The target is phosphoribosyl-dephospho-CoA transferase from Lactobacillaceae, or possibly one domain of it.

Target sequence: MITDSALPEWAQAMLNESPYVIVRRGCQADRIPVGLRGYQKSQRFGAWIEPSQIAETVTPHQALGLLQHLSPERAALPAFQKLTALLPLLSGFEWGVGGSLQFELVTGLKMARAVSDVDVIMTRPETPMTVPEAQDLISELKAIAGAHADIQVVHGQAGFSLEEYAQNRADSILMKTSHGPVLSEDPWHFKEA

Starting minibinder sequence: MVDPNADIPGGLLRPSPDATFEPVPAPYDPDDDGLFDLSVVTPEDFELWREVRERRRARRRRQ

Here is the predicted structure of the unmutated complex.
Amino acid sequence: MITDSALPEWAQAMLNESPYVIVRRGCQADRIPVGLRGYQKSQRFGAWIEPSQIAETVTPHQALGLLQHLSPERAALPAFQKLTALLPLLSGFEWGVGGSLQFELVTGLKMARAVSDVDVIMTRPETPMTVPEAQDLISELKAIAGAHADIQVVHGQAGFSLEEYAQNRADSILMKTSHGPVLSEDPWHFKEA
Amino acid sequence: MVDPNADIPGGLLRPSPDATFEPVPAPYDPDDDGLFDLSVVTPEDFELWREVRERRRARRRRQ
Repeated sequence: MITDSALPEWAQAMLNESPYVIVRRGCQADRIPVGLRGYQKSQRFGAWIEPSQIAETVTPHQALGLLQHLSPERAALPAFQKLTALLPLLSGFEWGVGGSLQFELVTGLKMARAVSDVDVIMTRPETPMTVPEAQDLISELKAIAGAHADIQVVHGQAGFSLEEYAQNRADSILMKTSHGPVLSEDPWHFKEA
Repeated sequence: MVDPNADIPGGLLRPSPDATFEPVPAPYDPDDDGLFDLSVVTPEDFELWREVRERRRARRRRQ
């Protein structure tokens, strides 16, 4: 139950309908950073909760395992068809699904739209991908018809775009971290302090 | 019991029914569509992030 007027009414309604929130990056304190989202893309709201107030967690990988439970109607959406086609392509990696697809898989709410992207969350491999290897993977990803798919490579709370790395246009790559964005010349070995 | 994976970015969690939410005072980044970046962003961090993105857009347009 929301007892604070700081939360938007759409956020209260979403929590009442399905009480799941998104784990987000944030400064380390004794609190967990989360995001609330509604049916509209503009309905996003950041907040903190206490670790003792967590009843359940679902990782991006665990959410991917729920794909088989979609109704045929939902599985036919372009983004879910794309996600399904990614299973064999990405089988050599540790990965999962984020974004609206993840939210729908876990909650059963019809969050995905005809134009939704596929958000891939890939655990950073121990062996760095070379630029040619990343380019090959991005090419295979784009060769699969349908929705656009984005791969973010993550280690801890730090993440970077595989496509940005594959483009090889700069000496450094934008890292999203728990303390905000930074540039890194070596994203494959980046560690937060 | 708290799942040790509770702080994995991009995942989901279900709060206890009596959980309370403390709103983040810093602006929410509207461009973080598929993953999140809920950081307490200083003005300097925010400008760096915007500036880096603008430089990369400008470089792409020239190539």

All structures and effects described here are computed predictions, and binding has not been measured.

The first variant changes binder Leu12 to Val and Ala19 to Gly, and the modelled interaction is weaker than in the starting design, which remains the running best. Leu12 sits in a strand, pairs its backbone with target Val58 and rests against target Tyr20, Ile22, Gln102, Phe103 and Val106, while loop residue Ala19 contacts target Gln53. The variant cannot be placed reliably on the target. Valine may be too short for this largely hydrophobic patch, or glycine may loosen the loop.

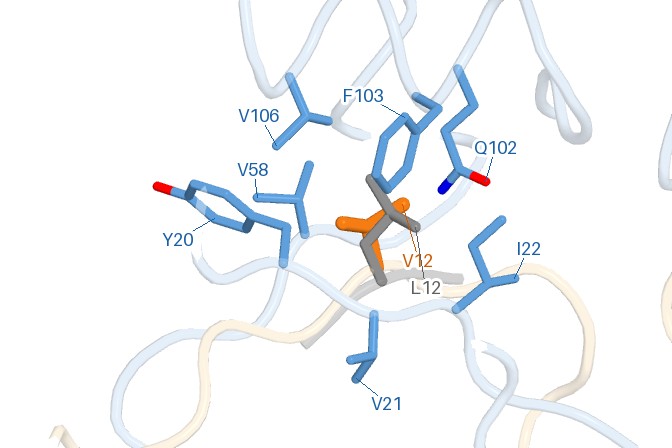
Binder Leu12 to Val, with the old side chain gray, the new one orange, and target residues including Tyr20, Ile22, Phe103 and Val106 blue. Here and below, any dashes link polar atoms that lie close in one sampled model; the text counts only contacts that most of the models share.

Changing binder Pro17 to Ala and Phe36 to Leu leaves the modelled interaction about the same, and neither replacement is kept. Loop position 17 only grazes the target's N-terminus in either form. In the first helix, Phe36 lies against target Arg24, whereas leucine just brushes target Arg24 and Lys176, suggesting that the ring contributes little at this stage.

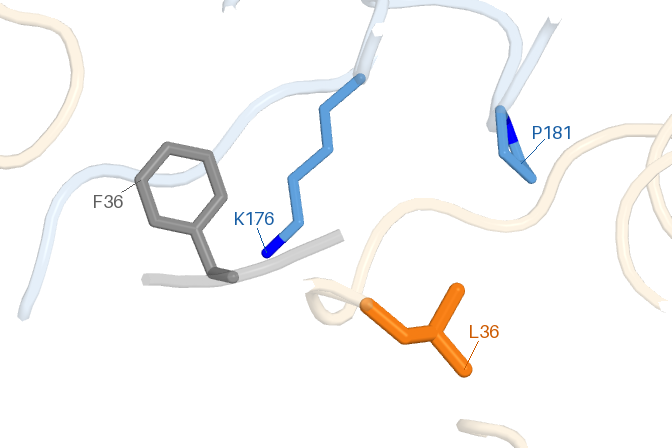
Binder Phe36 to Leu near target Lys176 and Pro181, with the old binder superimposed on the new pose.

Binder Glu51 to Arg makes no appreciable difference to the modelled interaction, so the running best stands. Neither side chain at this position in the second helix holds a contact with the target, which probably explains why reversing the charge is tolerated.

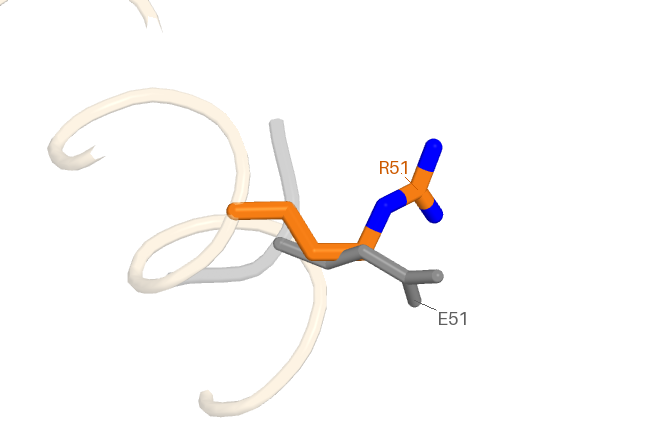
Binder Glu51 to Arg, with no target residue near enough to be drawn.

With binder Arg14 to Lys and Leu35 to Ile, the modelled interaction is essentially unchanged, and the variant is set aside. Lysine preserves the strand's backbone hydrogen bonds to target Ala55 and Glu56 and its packing against target Pro19, Tyr20 and Glu56, but loses the salt bridge to Glu56. That bridge therefore appears dispensable. Position 35, in the first helix, makes only glancing contact before and after.

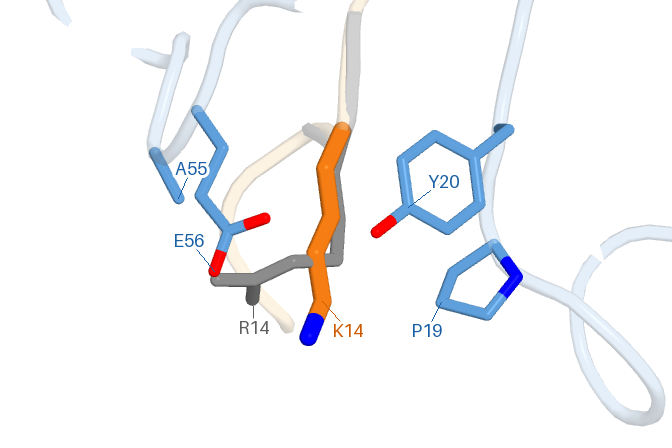
Binder Arg14 to Lys beside target Pro19, Tyr20, Ala55 and Glu56.

Changing binder Leu38 to Phe and Ser39 to Ala makes the modelled interaction stronger, and this variant becomes the running best. In this loop, Leu38 only skims target Arg24 and Arg25, and Ser39 has no persistent contact. Phe38 packs against target Arg25, Lys176, Gly180 and Pro181 and hydrogen-bonds through its backbone to target Arg24. Ala39 pairs its backbone with that of target Arg25 and touches target Trp48. A broad ring beside a small nonpolar residue plausibly seats the loop closely enough for these bonds to form, although neither replacement is tested alone.

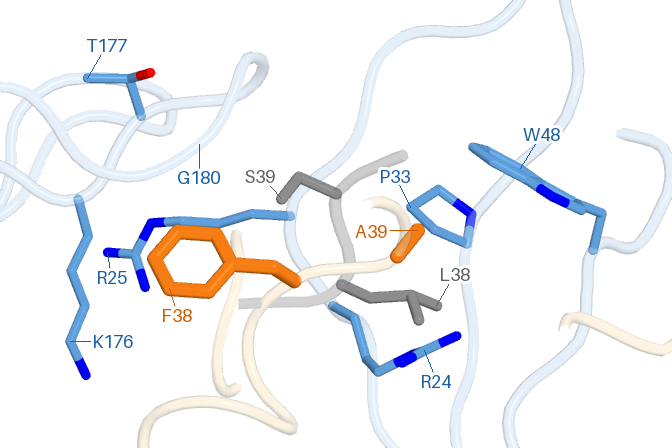
Binder Leu38 to Phe and Ser39 to Ala among target residues including Arg24, Arg25, Trp48, Lys176 and Gly180.

The combination of binder Phe21 to Leu and Asp45 to Pro gives a far weaker modelled interaction and is discarded. In the running best, Phe21 reaches from a loop into a hydrophobic pocket that includes target Leu7, Leu15, Val21, Val34, Leu36, Ala47 and Ile49. Asp45, in the second helix, lies against target Pro181. No dependable arrangement of the complex emerges for the variant. Leucine may underfill the pocket, and proline, which lacks an amide hydrogen, may disturb the helix, but the two effects cannot be separated.

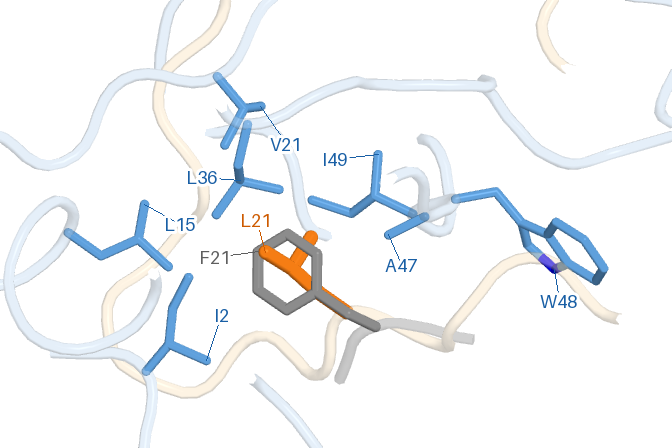
Binder Phe21 to Leu, with target residues including Leu15, Val21, Leu36, Ala47 and Ile49.

After binder Thr20 to Asn, the modelled interaction holds steady and the running best is retained. Threonine at this loop position lightly touches target Asp4, Trp48, Ile49 and Gln53. With asparagine, the backbone forms a hydrogen bond to target Gln53, apparently too small a gain to matter alone.

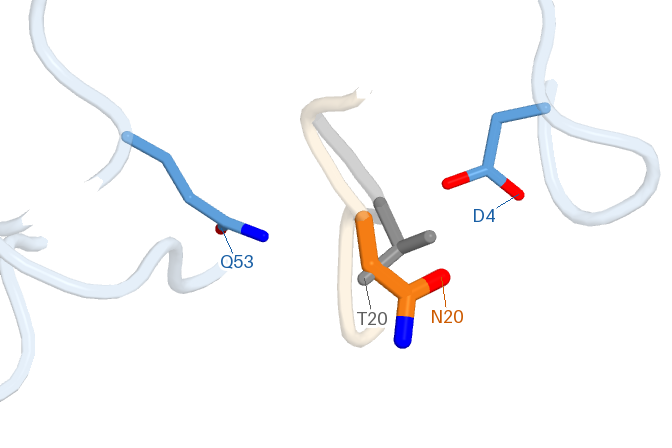
Binder Thr20 to Asn beside target Asp4 and Gln53.

A variant carrying binder Asn5 to Asp, Thr20 to Val, Ala39 to Pro and Trp49 to Tyr weakens the modelled interaction and is not kept. Loop positions 5 and 20 have little or no target contact in either form. Proline cannot donate a backbone hydrogen bond, and position 39 exchanges its pairing with target Arg25 and its contact with target Trp48 for a backbone bond to target Arg24. In the second helix, Tyr49 still meets target Pro181 but lacks tryptophan's reach to target Leu174 and Lys176. Either loss could account for the result.

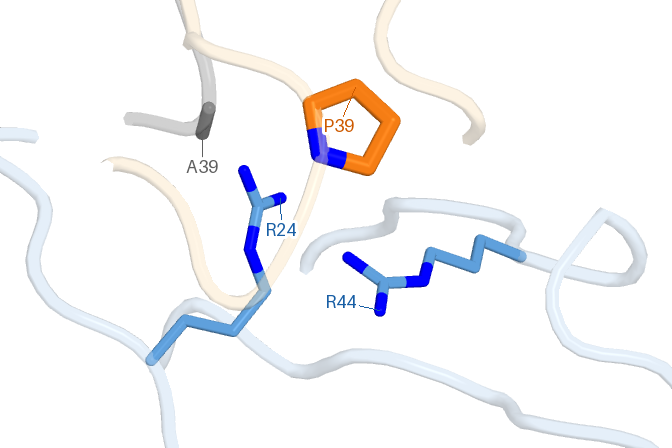
Binder Ala39 to Pro near target Arg24 and Arg44, with the old binder superimposed on the new pose.

Binder Pro9 to Gln and Gly10 to Leu together leave the modelled interaction much as it is, and are not carried forward. Loop position 9 keeps its contact with target Gln157 but loses that with target Arg25. At the start of the strand, Leu10 gains packing against target Ile121 while giving up glycine's backbone pairing with target Val23. The gains and losses may roughly cancel.

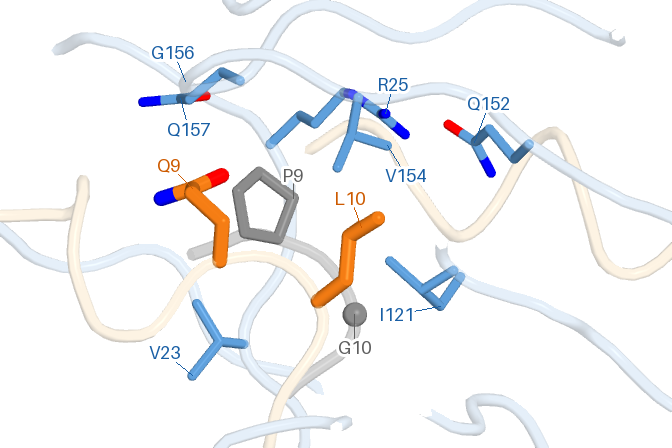
Binder Pro9 to Gln and Gly10 to Leu, with target residues including Val23, Arg25, Ile121 and Gln157.

With binder Leu48 to Phe, the modelled interaction gets weaker, so leucine stays. From the second helix, Leu48 contacts target Leu174, Pro181, Val182 and Leu183. Phenylalanine loses the contact with target Leu174, and binder Phe36 also stops packing against target Arg24. This hydrophobic surface seems to accommodate a branched side chain better than a larger, flat ring.

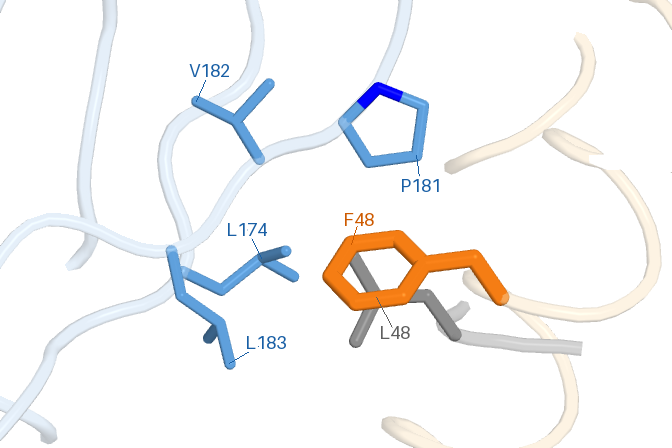
Binder Leu48 to Phe beside target Leu174, Pro181, Val182 and Leu183.

Binder Val24 to Thr strengthens the modelled interaction and joins the running best. Valine at this loop position pairs its backbone with target Gly46 and lies against target Gly46, Ala47 and Trp48. Threonine retains all of this and adds hydrogen bonds to target Arg24 and the backbone of target Gly46. The likely advantage is that it keeps valine's shape while offering a hydroxyl to nearby polar groups.

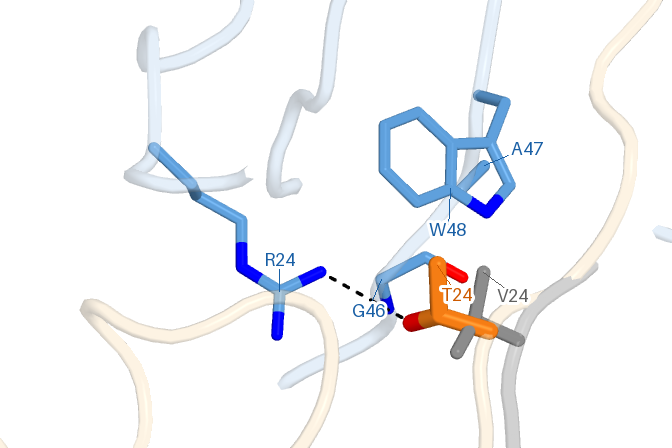
Binder Val24 to Thr beside target Arg24, Gly46, Ala47 and Trp48.

For binder Ala26 to Val, the modelled interaction is comparable to that of the running best, and alanine is retained. Valine brings this previously unengaged loop position against target Arg44 and Phe45. However, binder Pro30 loses a backbone hydrogen bond to target Arg44, and binder Phe21 trades target Leu15 and Leu36 for Phe45, which may offset the gain.

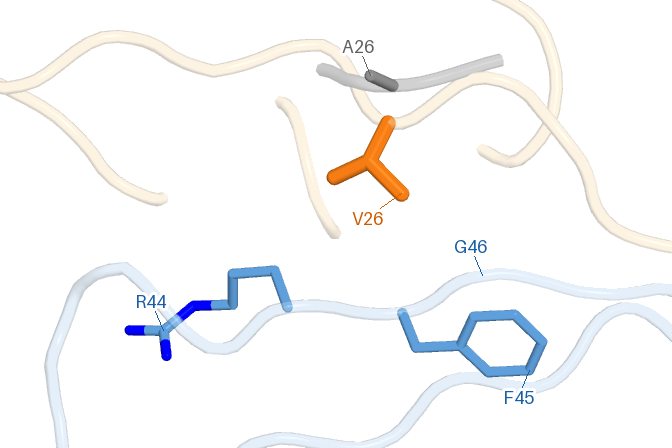
Binder Ala26 to Val beside target Arg44, Phe45 and Gly46.

Changing binder Glu22 to Trp and Arg60 to Ser makes the modelled interaction much weaker, and both are dropped. Loop residue Glu22 forms a salt bridge with target Arg31. Tryptophan keeps the backbone pairing with target Trp48 and spreads over target Arg31, Trp48, Ile49 and Glu50, but carries no charge. Position 60, in the second helix, has no lasting target contact either way. The lost salt bridge is a plausible cause, although contacts near the target's N-terminus also disappear and an indirect effect of Ser60 cannot be excluded.

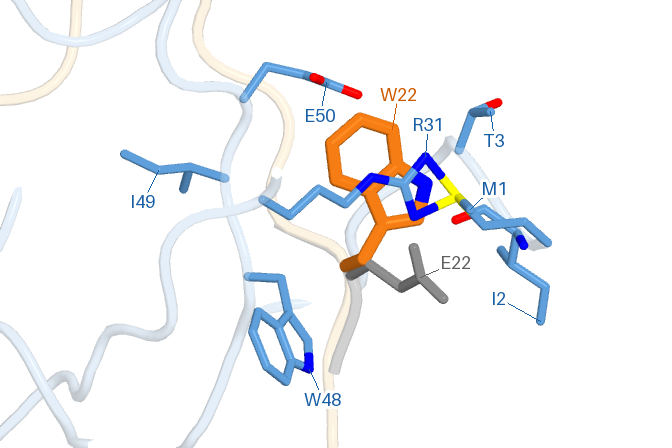
Binder Glu22 to Trp, with target residues including Arg31, Trp48, Ile49 and Glu50.

Binder Arg14 to Glu yields a weaker modelled interaction and is not adopted. Glutamate keeps this strand position's backbone bonds and packing, and adds a hydrogen bond to target Tyr20, but it places a negative charge beside target Glu56, the former salt-bridge partner. Because lysine is tolerated without the bridge, repulsion is a likelier explanation than loss of the bridge itself. Neighbouring binder Leu13 also loses some hydrophobic packing.

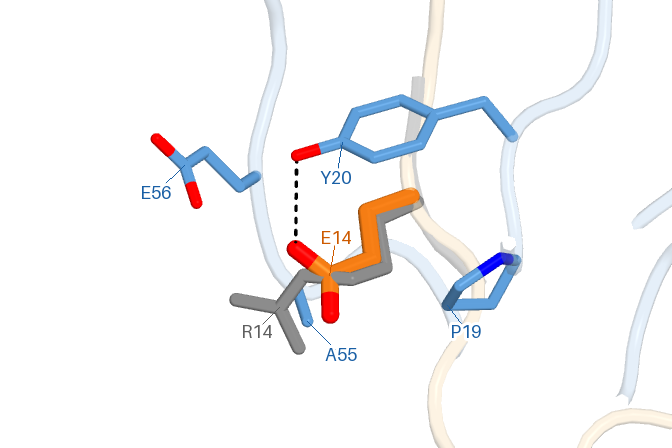
Binder Arg14 to Glu beside target Pro19, Tyr20, Ala55 and Glu56.

Pairing binder Pro17 to Phe with Arg59 to Glu has little effect on the modelled interaction, and the running best stands. Phe17, like proline, only brushes the target's N-terminus. In the second helix, Arg59 lies against target Arg169 despite their like charges, whereas glutamate scarcely reaches it and forms no salt bridge. Relief of repulsion may be balanced by lost packing.

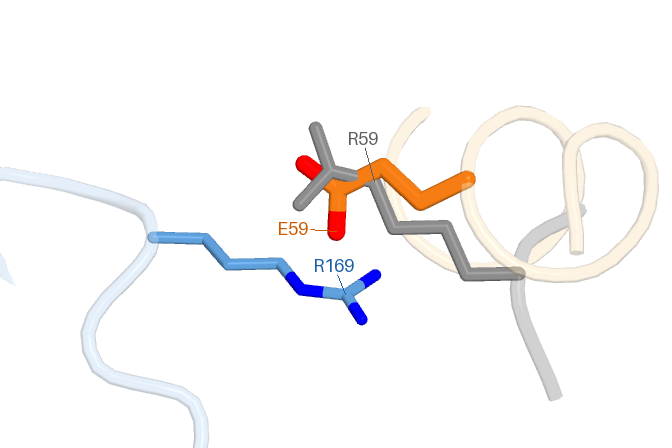
Binder Arg59 to Glu near target Arg169, with the old binder superimposed on the new pose.

A variant carrying binder Asp3 to Pro, Thr20 to Asn, Val41 to Leu and Glu51 to Arg strengthens the modelled interaction and becomes the running best. Two loop positions that lack stable contacts now engage: Pro3 meets target Pro51 and Ile54, and Leu41 meets target Pro181. Asn20 again bonds through its backbone to target Gln53, Arg51 remains unengaged, and binder Leu13 loses some packing. Since the replacements at 20 and 51 are each neutral alone in earlier backgrounds, the nonpolar contacts at 3 and 41 are the likelier contributors, though neither is isolated.

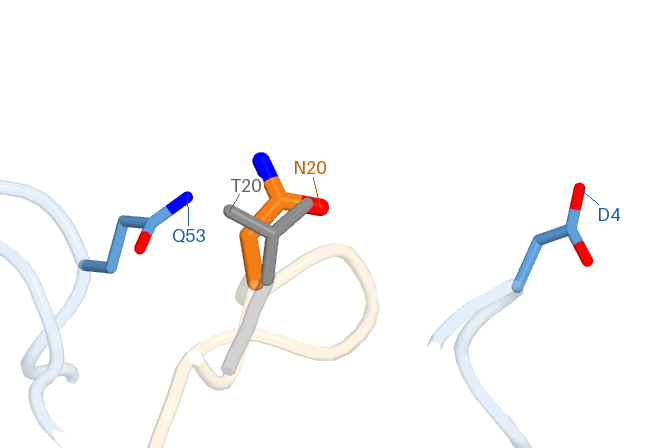
Binder Thr20 to Asn, shown with target Asp4 and Gln53.

This variant is the best overall, with a modelled interaction far stronger than that of the starting design. It carries binder Asp3 to Pro, Thr20 to Asn, Val24 to Thr, Leu38 to Phe, Ser39 to Ala, Val41 to Leu and Glu51 to Arg.

Final minibinder sequence: MVPPNADIPGGLLRPSPDANFEPTPAPYDPDDDGLFDFAVLTPEDFELWRRVRERRRARRRRQ

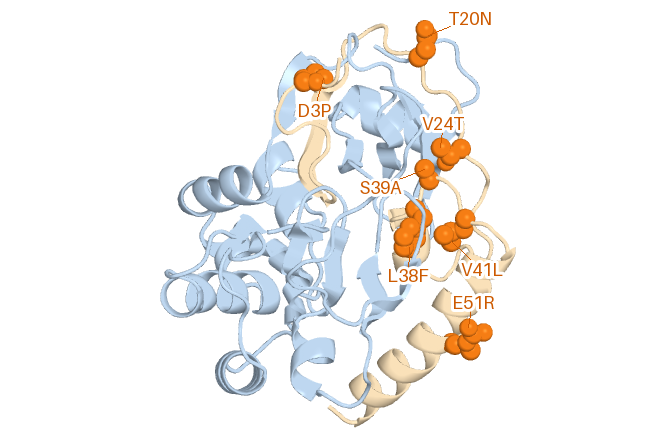
The final complex, with the target pale blue, the binder pale orange and the side chains that differ from the start as orange spheres.

The predictions favor a binder whose strand, at positions 10 to 14, pairs with the target backbone, supported by well-fitted hydrophobic side chains. These are leucine at 12 against target Ile22 and Phe103, phenylalanine at 21 in the pocket around target Leu36 and Ile49, and binder Phe38, Leu41, Leu48 and Trp49 around target Pro181. Of these preferences, only leucine at 48 rests on a single replacement. Also favored are threonine at 24 for hydrogen bonds to target Arg24 and Gly46 and, on the evidence of combined replacements, an acidic residue at 22 facing target Arg31, alanine at 39 pairing with target Arg25, and possibly proline at 3.

The predictions argue against a negative charge at binder position 14 and a phenyl ring at 48. Less certainly, they disfavor smaller side chains at 12, 21 and 49, tryptophan at 22, glycine at 19, and proline at 39 or 45. Binder positions 17, 26, 51 and 59 appear tolerant of the replacements examined.